An arginine on one of the target's beta strands sets its positive charge among tyrosine, phenylalanine and valine side chains, making a site that is part polar and part greasy. The target is a fungal FHA domain-containing protein, and the binder is a 93-residue minibinder. Nothing here is measured in a laboratory: every structure and every effect comes from a computer prediction.

Target sequence: MADSGAEASRPRDDRKGREAEAYIDGPIEEDIDEDAPNFAPSGLLAAESNTVNGVALKYHEPPEARKPKSTWRMYCFKDGKEQEVLHLGAQSAYLLGRDRTVVDIPLDHESCSKQHAVLQFQQTITTNEFGDRKKRIGPFLIDLESSNGSYVNENEIPTSRYYQLRTGDTLTFGASTREYVLLDESAA

Starting binder: DELARLDQAERDLYASFFAQLNEAFAYYRRQAEAAKRANPDLKPPPASPYYGPPGHFIPPDLEKGLNAVIFGLYGEYKEQKAIIDELKEQARQ

A model of the two together, with the target as the first chain:
Amino acid sequence: MADSGAEASRPRDDRKGREAEAYIDGPIEEDIDEDAPNFAPSGLLAAESNTVNGVALKYHEPPEARKPKSTWRMYCFKDGKEQEVLHLGAQSAYLLGRDRTVVDIPLDHESCSKQHAVLQFQQTITTNEFGDRKKRIGPFLIDLESSNGSYVNENEIPTSRYYQLRTGDTLTFGASTREYVLLDESAA
Amino acid sequence: DELARLDQAERDLYASFFAQLNEAFAYYRRQAEAAKRANPDLKPPPASPYYGPPGHFIPPDLEKGLNAVIFGLYGEYKEQKAIIDELKEQARQ
Repeated sequence: MADSGAEASRPRDDRKGREAEAYIDGPIEEDIDEDAPNFAPSGLLAAESNTVNGVALKYHEPPEARKPKSTWRMYCFKDGKEQEVLHLGAQSAYLLGRDRTVVDIPLDHESCSKQHAVLQFQQTITTNEFGDRKKRIGPFLIDLESSNGSYVNENEIPTSRYYQLRTGDTLTFGASTREYVLLDESAA
Repeated sequence: DELARLDQAERDLYASFFAQLNEAFAYYRRQAEAAKRANPDLKPPPASPYYGPPGHFIPPDLEKGLNAVIFGLYGEYKEQKAIIDELKEQARQ
């Protein structure tokens, strides 16, 4: 799982969430396979590999992290009005929060935490009743112990645990009135 | 009894929303393929991390139309769901 770990600067591109500028971002898959620094290579490098613009990230991607193979979109509304469309195809994970220096998707509401939540694409393996293994890459939401919670379809999700998302799910964060509707285009 | 009818109405509303959403995706995909055939010089934007597998891009003018439709469909869905939610609240007292 040695990936483009040098892409720890990925959240530096604050423009992704504001203009759908991700169209111009590099297509590099980022696959971070450490939950915490591996002591074998030394803590000296691990701390810096999980730092963006001088800010330590609260989150490490799991070994199951994968870029999505489907064309996922997220449509943002505020108070019933269209705001923006986010195309979720280039990265295995998207950090959400108020700290624009490190996040992929800015949450510009005072009730949201600086590093609030992560939308993580992960591979899961299911075995059917005949013993056949099937691999799927799908989106999960994990709240990073945010002060005011993360919500899927108006229900607060447990913090620090992956919550499986489905197409059509509506995400909200803190007390913000912004709604993010997650849609999988590939079904059509 | 009243709550059961409202639950069914909500399921029907959701099914209708997704059916229309899938039709919109299918329609605009077909239009994008036709536009690409009519103008072979159409290319995806450079460094296009938001496009799916190669060959799966929607020209910008069609993308704008698709997004307007999706926003409209969700807006209508949300409005109708709010009505159902209010009726459910009333039925609970």

That arginine is Arg73. In the starting design, binder helix 1 lays Phe25 against it, while helix 2 offers a salt bridge from Glu63 and a hydrogen bond from Asn67. Further along helix 2, Ile70, Phe71 and Tyr74 cover the target's Tyr75 and Phe77. The loop between the helices reaches target His87 and Ala90.

The first design pairs two loop replacements, P46W and P49L, and predicted binding stays put. Binder position 46 has no lasting contact as either proline or tryptophan. Binder Pro49 rests on target Ala90 and shares a backbone hydrogen bond with it, whereas leucine only grazes it, so that contact seems to be worth little. The starting design stands.

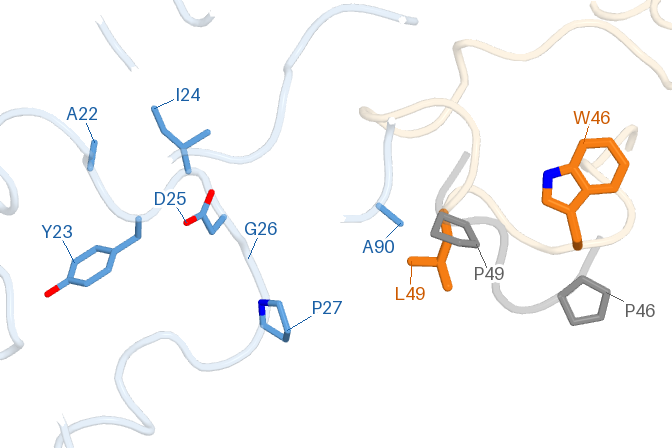
P46W and P49L near target Ala90 and the stretch from Ala22 to Pro27, with old side chains gray, new ones orange and target residues blue. Dashes in these pictures mark polar contacts in a single prediction; the description keeps to bonds found in a majority of the models.

The Y51L variant, modelled in complex with the target, is seemingly no different as a binder. The loop's tyrosine brushes target Thr71, while leucine settles against target His87. The new contact brings no evident gain, and the tyrosine is kept.

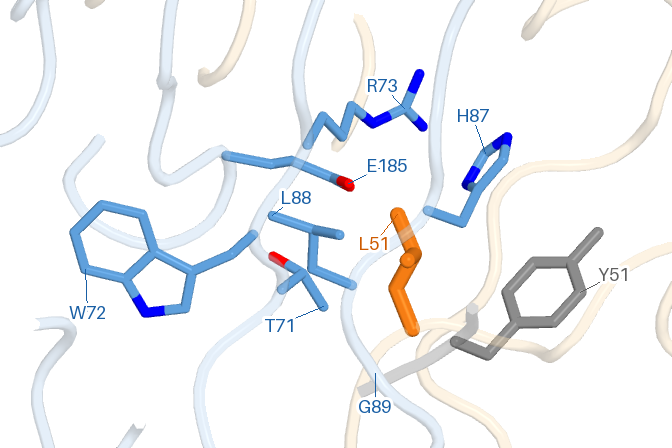
Y51L, with the old binder overlaid on the new pose, near target Thr71, Arg73 and His87.

It would seem that F25H in helix 1 and P49W in the loop together leave predicted affinity far lower. Binder Phe25 ordinarily lies against target Arg73 and Glu185, and binder Pro49 against target Ala90. The variant cannot be placed reliably on the target, so there are no new contacts to read and no way to divide the blame. Neither replacement is kept.

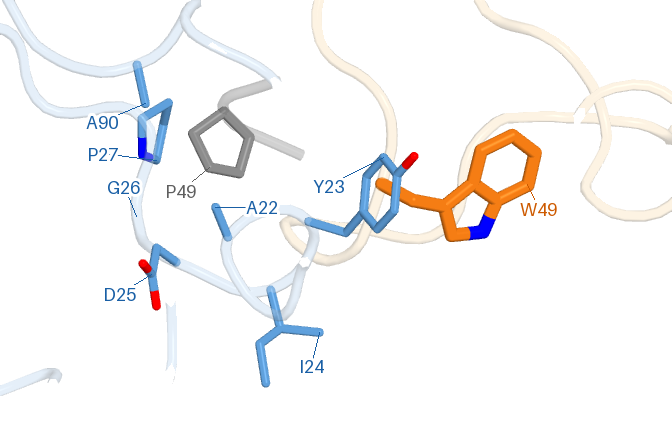
P49W, with the variant overlaid on the earlier pose, near target Ala90 and Ala22 to Pro27.

With A47D and P49S, both in the loop, computed affinity is maintained. Position 47 holds no stable contact before or after, and Ser49 trades the proline's hold on target Ala90 for a faint touch on target His87. Again the proline looks dispensable, but the starting design remains the best so far.

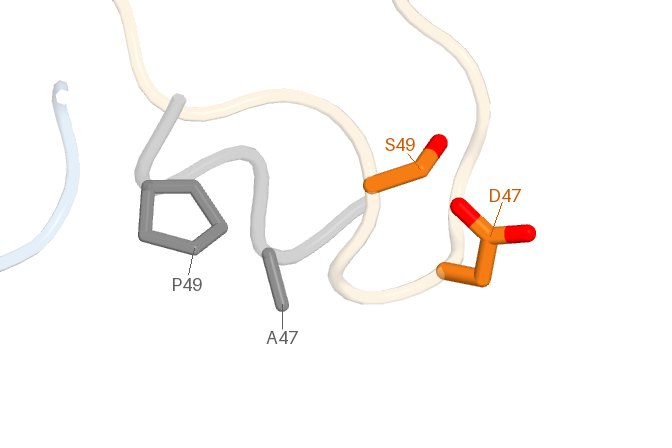
A47D and P49S, with the old binder overlaid on the new pose and no target residue near enough to draw.

What happens to predicted binding with Y14K, in helix 1, is that it goes up. The tyrosine only skims target Thr167 and Gly168, and the lysine finds no steady partner, so local contacts do not explain the gain. The binder does shift, bringing its Pro49 to target Gln91 and Tyr94 and its Tyr50 onto that same tyrosine. The benefit may lie in this reseating of the loop. This becomes the best design so far.

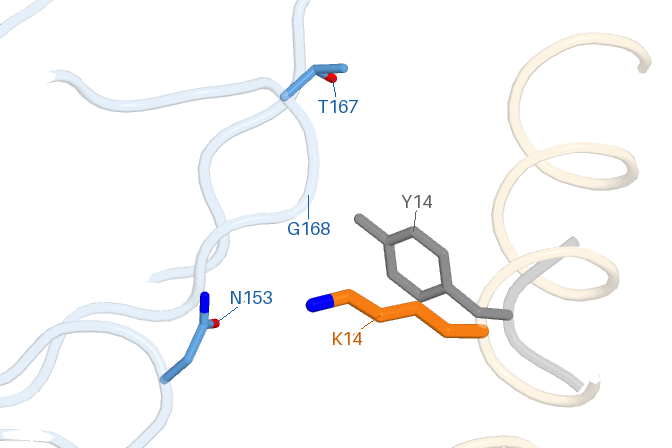
Y14K beside target Asn153, Thr167 and Gly168.

Modelled on that new background, the Y50I variant seems to bind no differently. Isoleucine preserves the loop's backbone hydrogen bond with target His87 and its packing on target Tyr94 and Asp104. It loses a hydrogen bond to the Asp104 backbone but adds packing on target Leu86 and His87, perhaps an even trade. The replacement is set aside.

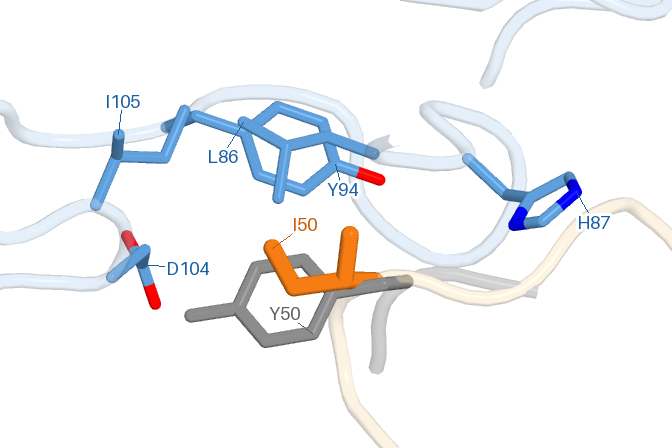
Y50I among target Leu86, His87, Tyr94, Asp104 and Ile105.

It would seem that K81M, in helix 2, leaves predicted affinity where it was. The binder's lysine forms a salt bridge with target Glu154, and methionine puts nothing in its place. Ion pairs open to water often contribute little, which may be the case here. The lysine stays.

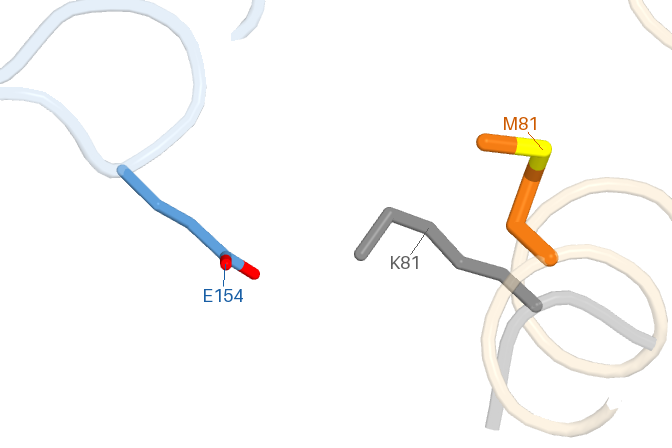
K81M opposite target Glu154.

With F18V in helix 1 and Y50I in the loop, computed affinity increases. Valine keeps the phenylalanine's contact with target Thr167 but releases Gly168, and Ile50 still lies on target Tyr94 and Asp104, without the tyrosine's hydrogen bonds. The binder moves: its Lys14 now hydrogen bonds to target Asn153 and the Gly168 backbone, and its Phe17 meets Gly168, while its Leu21 and Pro49 lose contacts. Because Y50I alone is neutral, the smaller residue at 18 probably matters, either by itself or in concert with Ile50. Both are carried forward.

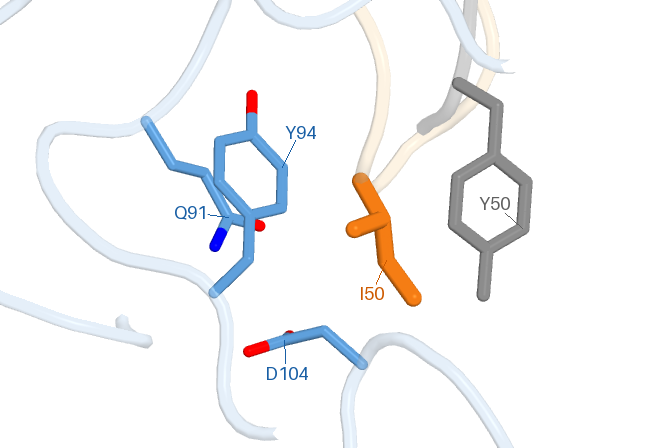
Y50I, with the old binder overlaid on the new pose, near target Gln91, Tyr94 and Asp104.

With E63K, in helix 2, predicted binding goes down sharply. The glutamate forms a salt bridge with target Arg73, whereas lysine holds on to nothing. The pose changes too, and binder Phe17, Val18 and Phe25 each lose packing. The likely cause is that a positive side chain removes the attraction to the arginine and repels it instead. Glu63 is retained.

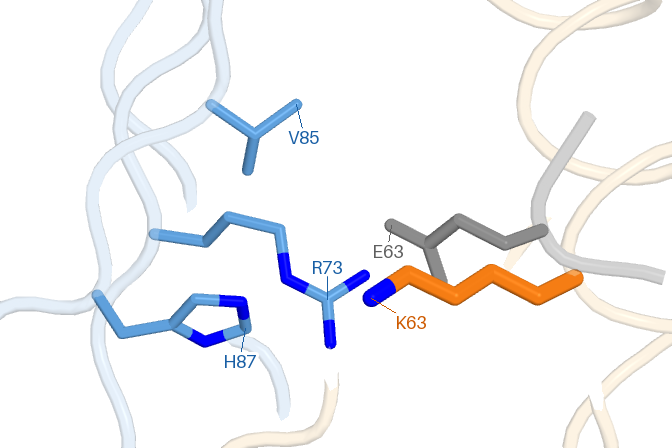
E63K near target Arg73, Val85 and His87.

The variant carrying P54S and E63D is, as modelled, seemingly neither a stronger nor a weaker binder. Aspartate is shorter than glutamate but still pairs with target Arg73. In the loop, serine exchanges the proline's packing on target His87 for hydrogen bonds to target Arg73 and Glu185. Compared with E63K, this suggests that charge matters more than length at position 63. The best design so far is unchanged.

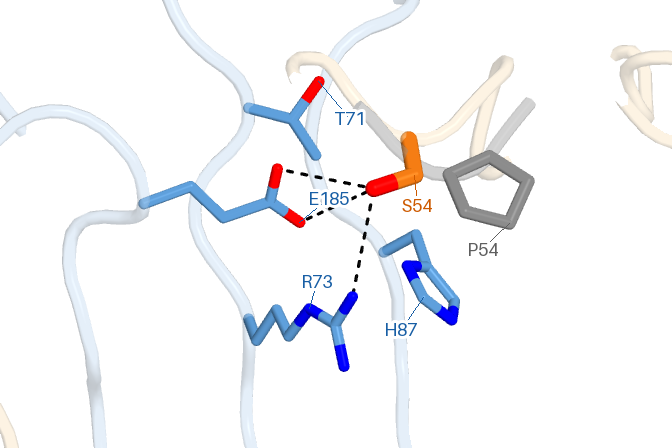
P54S among target Thr71, Arg73, His87 and Glu185.

It would seem that L21A in helix 1 and I70V in helix 2 leave predicted affinity higher. Leu21 makes only glancing contacts, around target Thr167 and Leu183, and alanine just brushes Leu183. Valine sits on target Tyr75 as isoleucine does. The binder shifts, its Phe17 moving from target Gly168 to Leu183 and its Lys14 gaining a hydrogen bond to target Thr170. Less bulk may let the helices settle better, though neither replacement can be credited alone. This is now the best design so far.

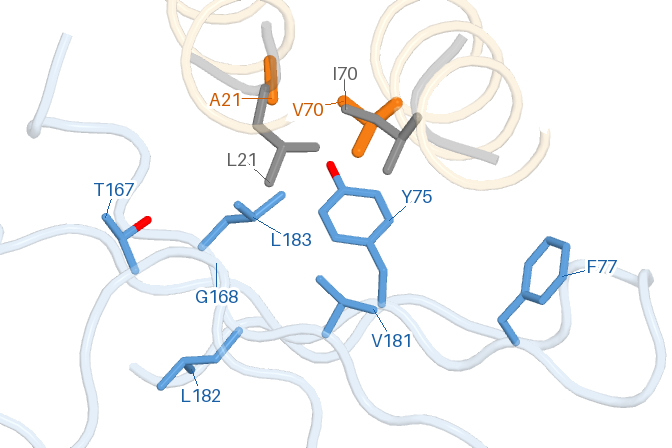
L21A and I70V with target Tyr75, Phe77, Thr167, Val181 and Leu183.

The F25R variant's computed affinity for the target decreases. The helix 1 phenylalanine spans target Arg73, Leu183 and Glu185, while arginine keeps only Glu185, adding a salt bridge to it. That bridge apparently cannot repay the lost ring packing, and a positive charge near Arg73 may add to the cost. Phe25 stays.

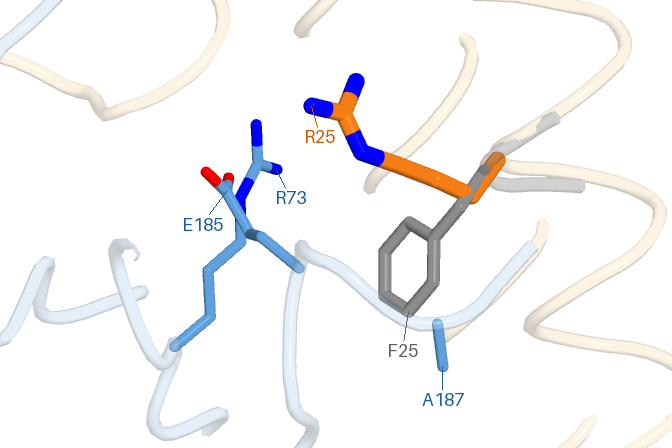
F25R, with the old binder overlaid on the new pose, near target Arg73, Glu185 and Ala187.

What happens to predicted binding with R29Q and V70I is that it holds steady. Glutamine preserves the hydrogen bond from helix 1 to the backbone of target Glu185 and adds one to its side chain. Position 70 lies on target Tyr75 either way. This hints that the earlier gain owes more to Ala21 than to Val70, although R29Q clouds the comparison. Neither replacement is adopted.

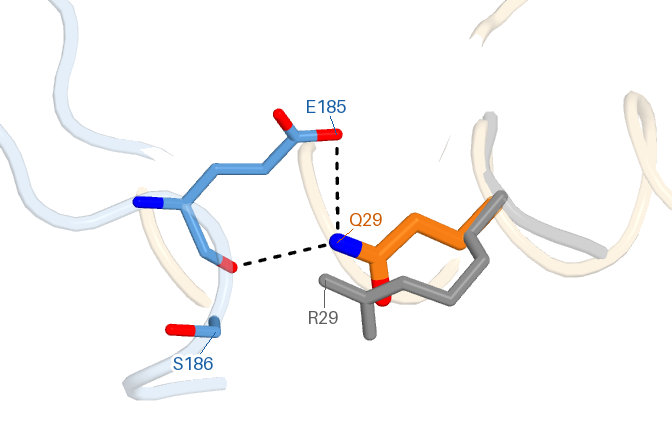
R29Q beside target Glu185 and Ser186.

The N67D variant, modelled with the target, appears to bind about as well. In helix 2, aspartate turns the asparagine's hydrogen bond to target Arg73 into a salt bridge and preserves its contacts with target Tyr75 and Val85. The cost of stripping water from a charged group may cancel the added attraction. Asn67 is kept.

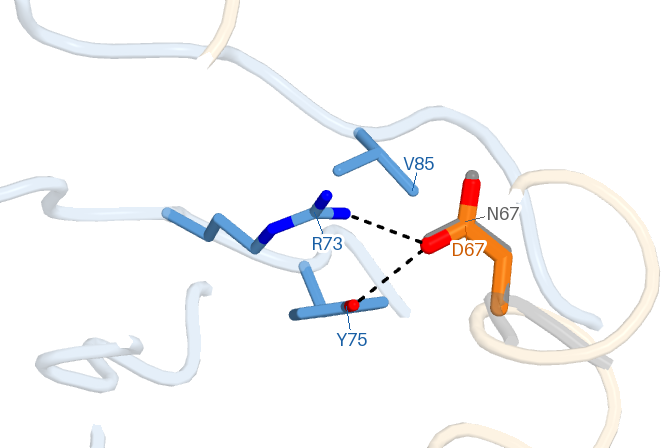
N67D with target Arg73, Tyr75 and Val85.

It would seem that F25H and F71R, one in each helix, leave predicted affinity lower. His25 still lies against target Arg73 and Glu185, and hydrogen bonds to the latter, but loses Leu183. Arg71 touches target Phe77 and Lys81, giving up the phenylalanine's contacts with target Tyr75, Glu82 and Val85. As the pose shifts, binder Lys14 and Phe17 lose contacts too. Poorer cover of the nonpolar surface is a plausible cause, but the two effects cannot be separated. Both replacements are dropped.

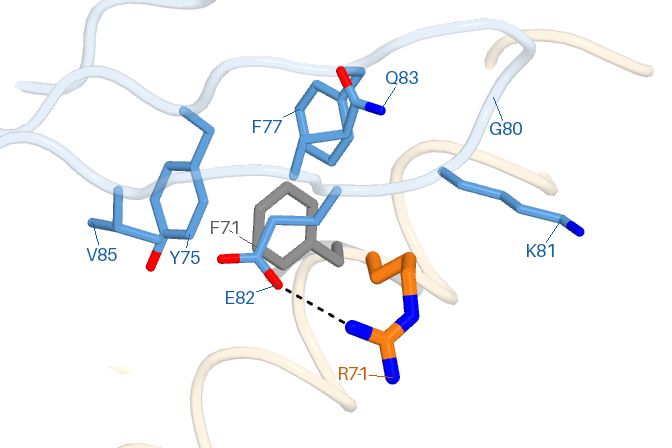
F71R among target Tyr75, Phe77, Lys81, Glu82 and Val85.

With F71N and K78N, both in helix 2, computed affinity is maintained. Asn71 leaves target Tyr75 and Val85 but stays against Phe77 and Glu82, adding a hydrogen bond to the Glu82 backbone. Asn78 loses the lysine's salt bridge with target Glu179 and scarcely reaches it. Neither the ring nor the bridge appears essential, though the pair of replacements offers no advantage and is not kept.

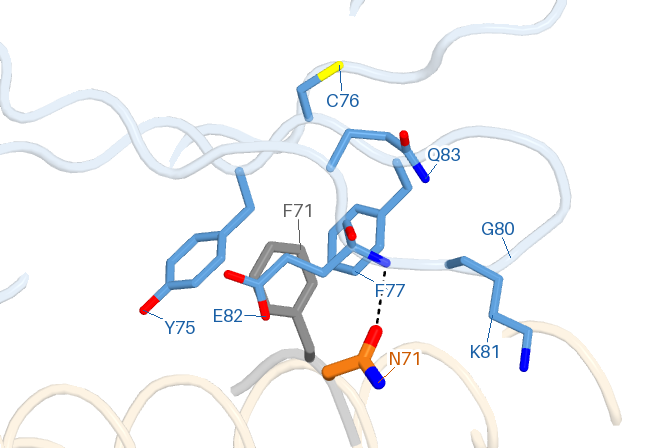
F71N among target Tyr75, Phe77 and Glu82.

The best design overall carries Y14K, F18V, L21A, Y50I and I70V. It is predicted to bind far better than the start, with a confidently modelled interface.

Final binder: DELARLDQAERDLKASFVAQANEAFAYYRRQAEAAKRANPDLKPPPASPIYGPPGHFIPPDLEKGLNAVVFGLYGEYKEQKAIIDELKEQARQ

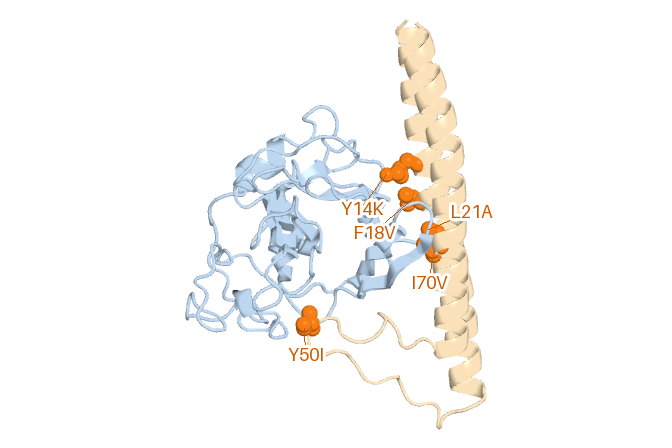
The whole final complex, with the target pale blue, the binder pale orange and side chains that differ from the start as orange spheres.

The predictions favor a binder built around target Arg73. That means an acid at binder position 63, either glutamate or aspartate, an asparagine or aspartate at 67, and a phenylalanine at 25 that reaches across to target Leu183 and Glu185. Over target Tyr75 and Phe77, the favored design places a branched aliphatic residue at 70 and aromatic rings at 71 and 74, though asparagine at 71 is tolerated alongside K78N.

Along helix 1, the predictions prefer smaller side chains at 18 and 21, each tested only with another replacement, and a lysine at 14 that can hydrogen bond to target Asn153, Gly168 and Thr170. Binder Ile50 and Tyr51 cover the patch around target Tyr94, but the loop accepts several replacements, and the salt bridges from binder positions 78 and 81 seem optional. The things to avoid are a positive charge at 63 and polar substitutes for the ring at 25: every design carrying one is predicted to bind more weakly, even when it gains a hydrogen bond or salt bridge.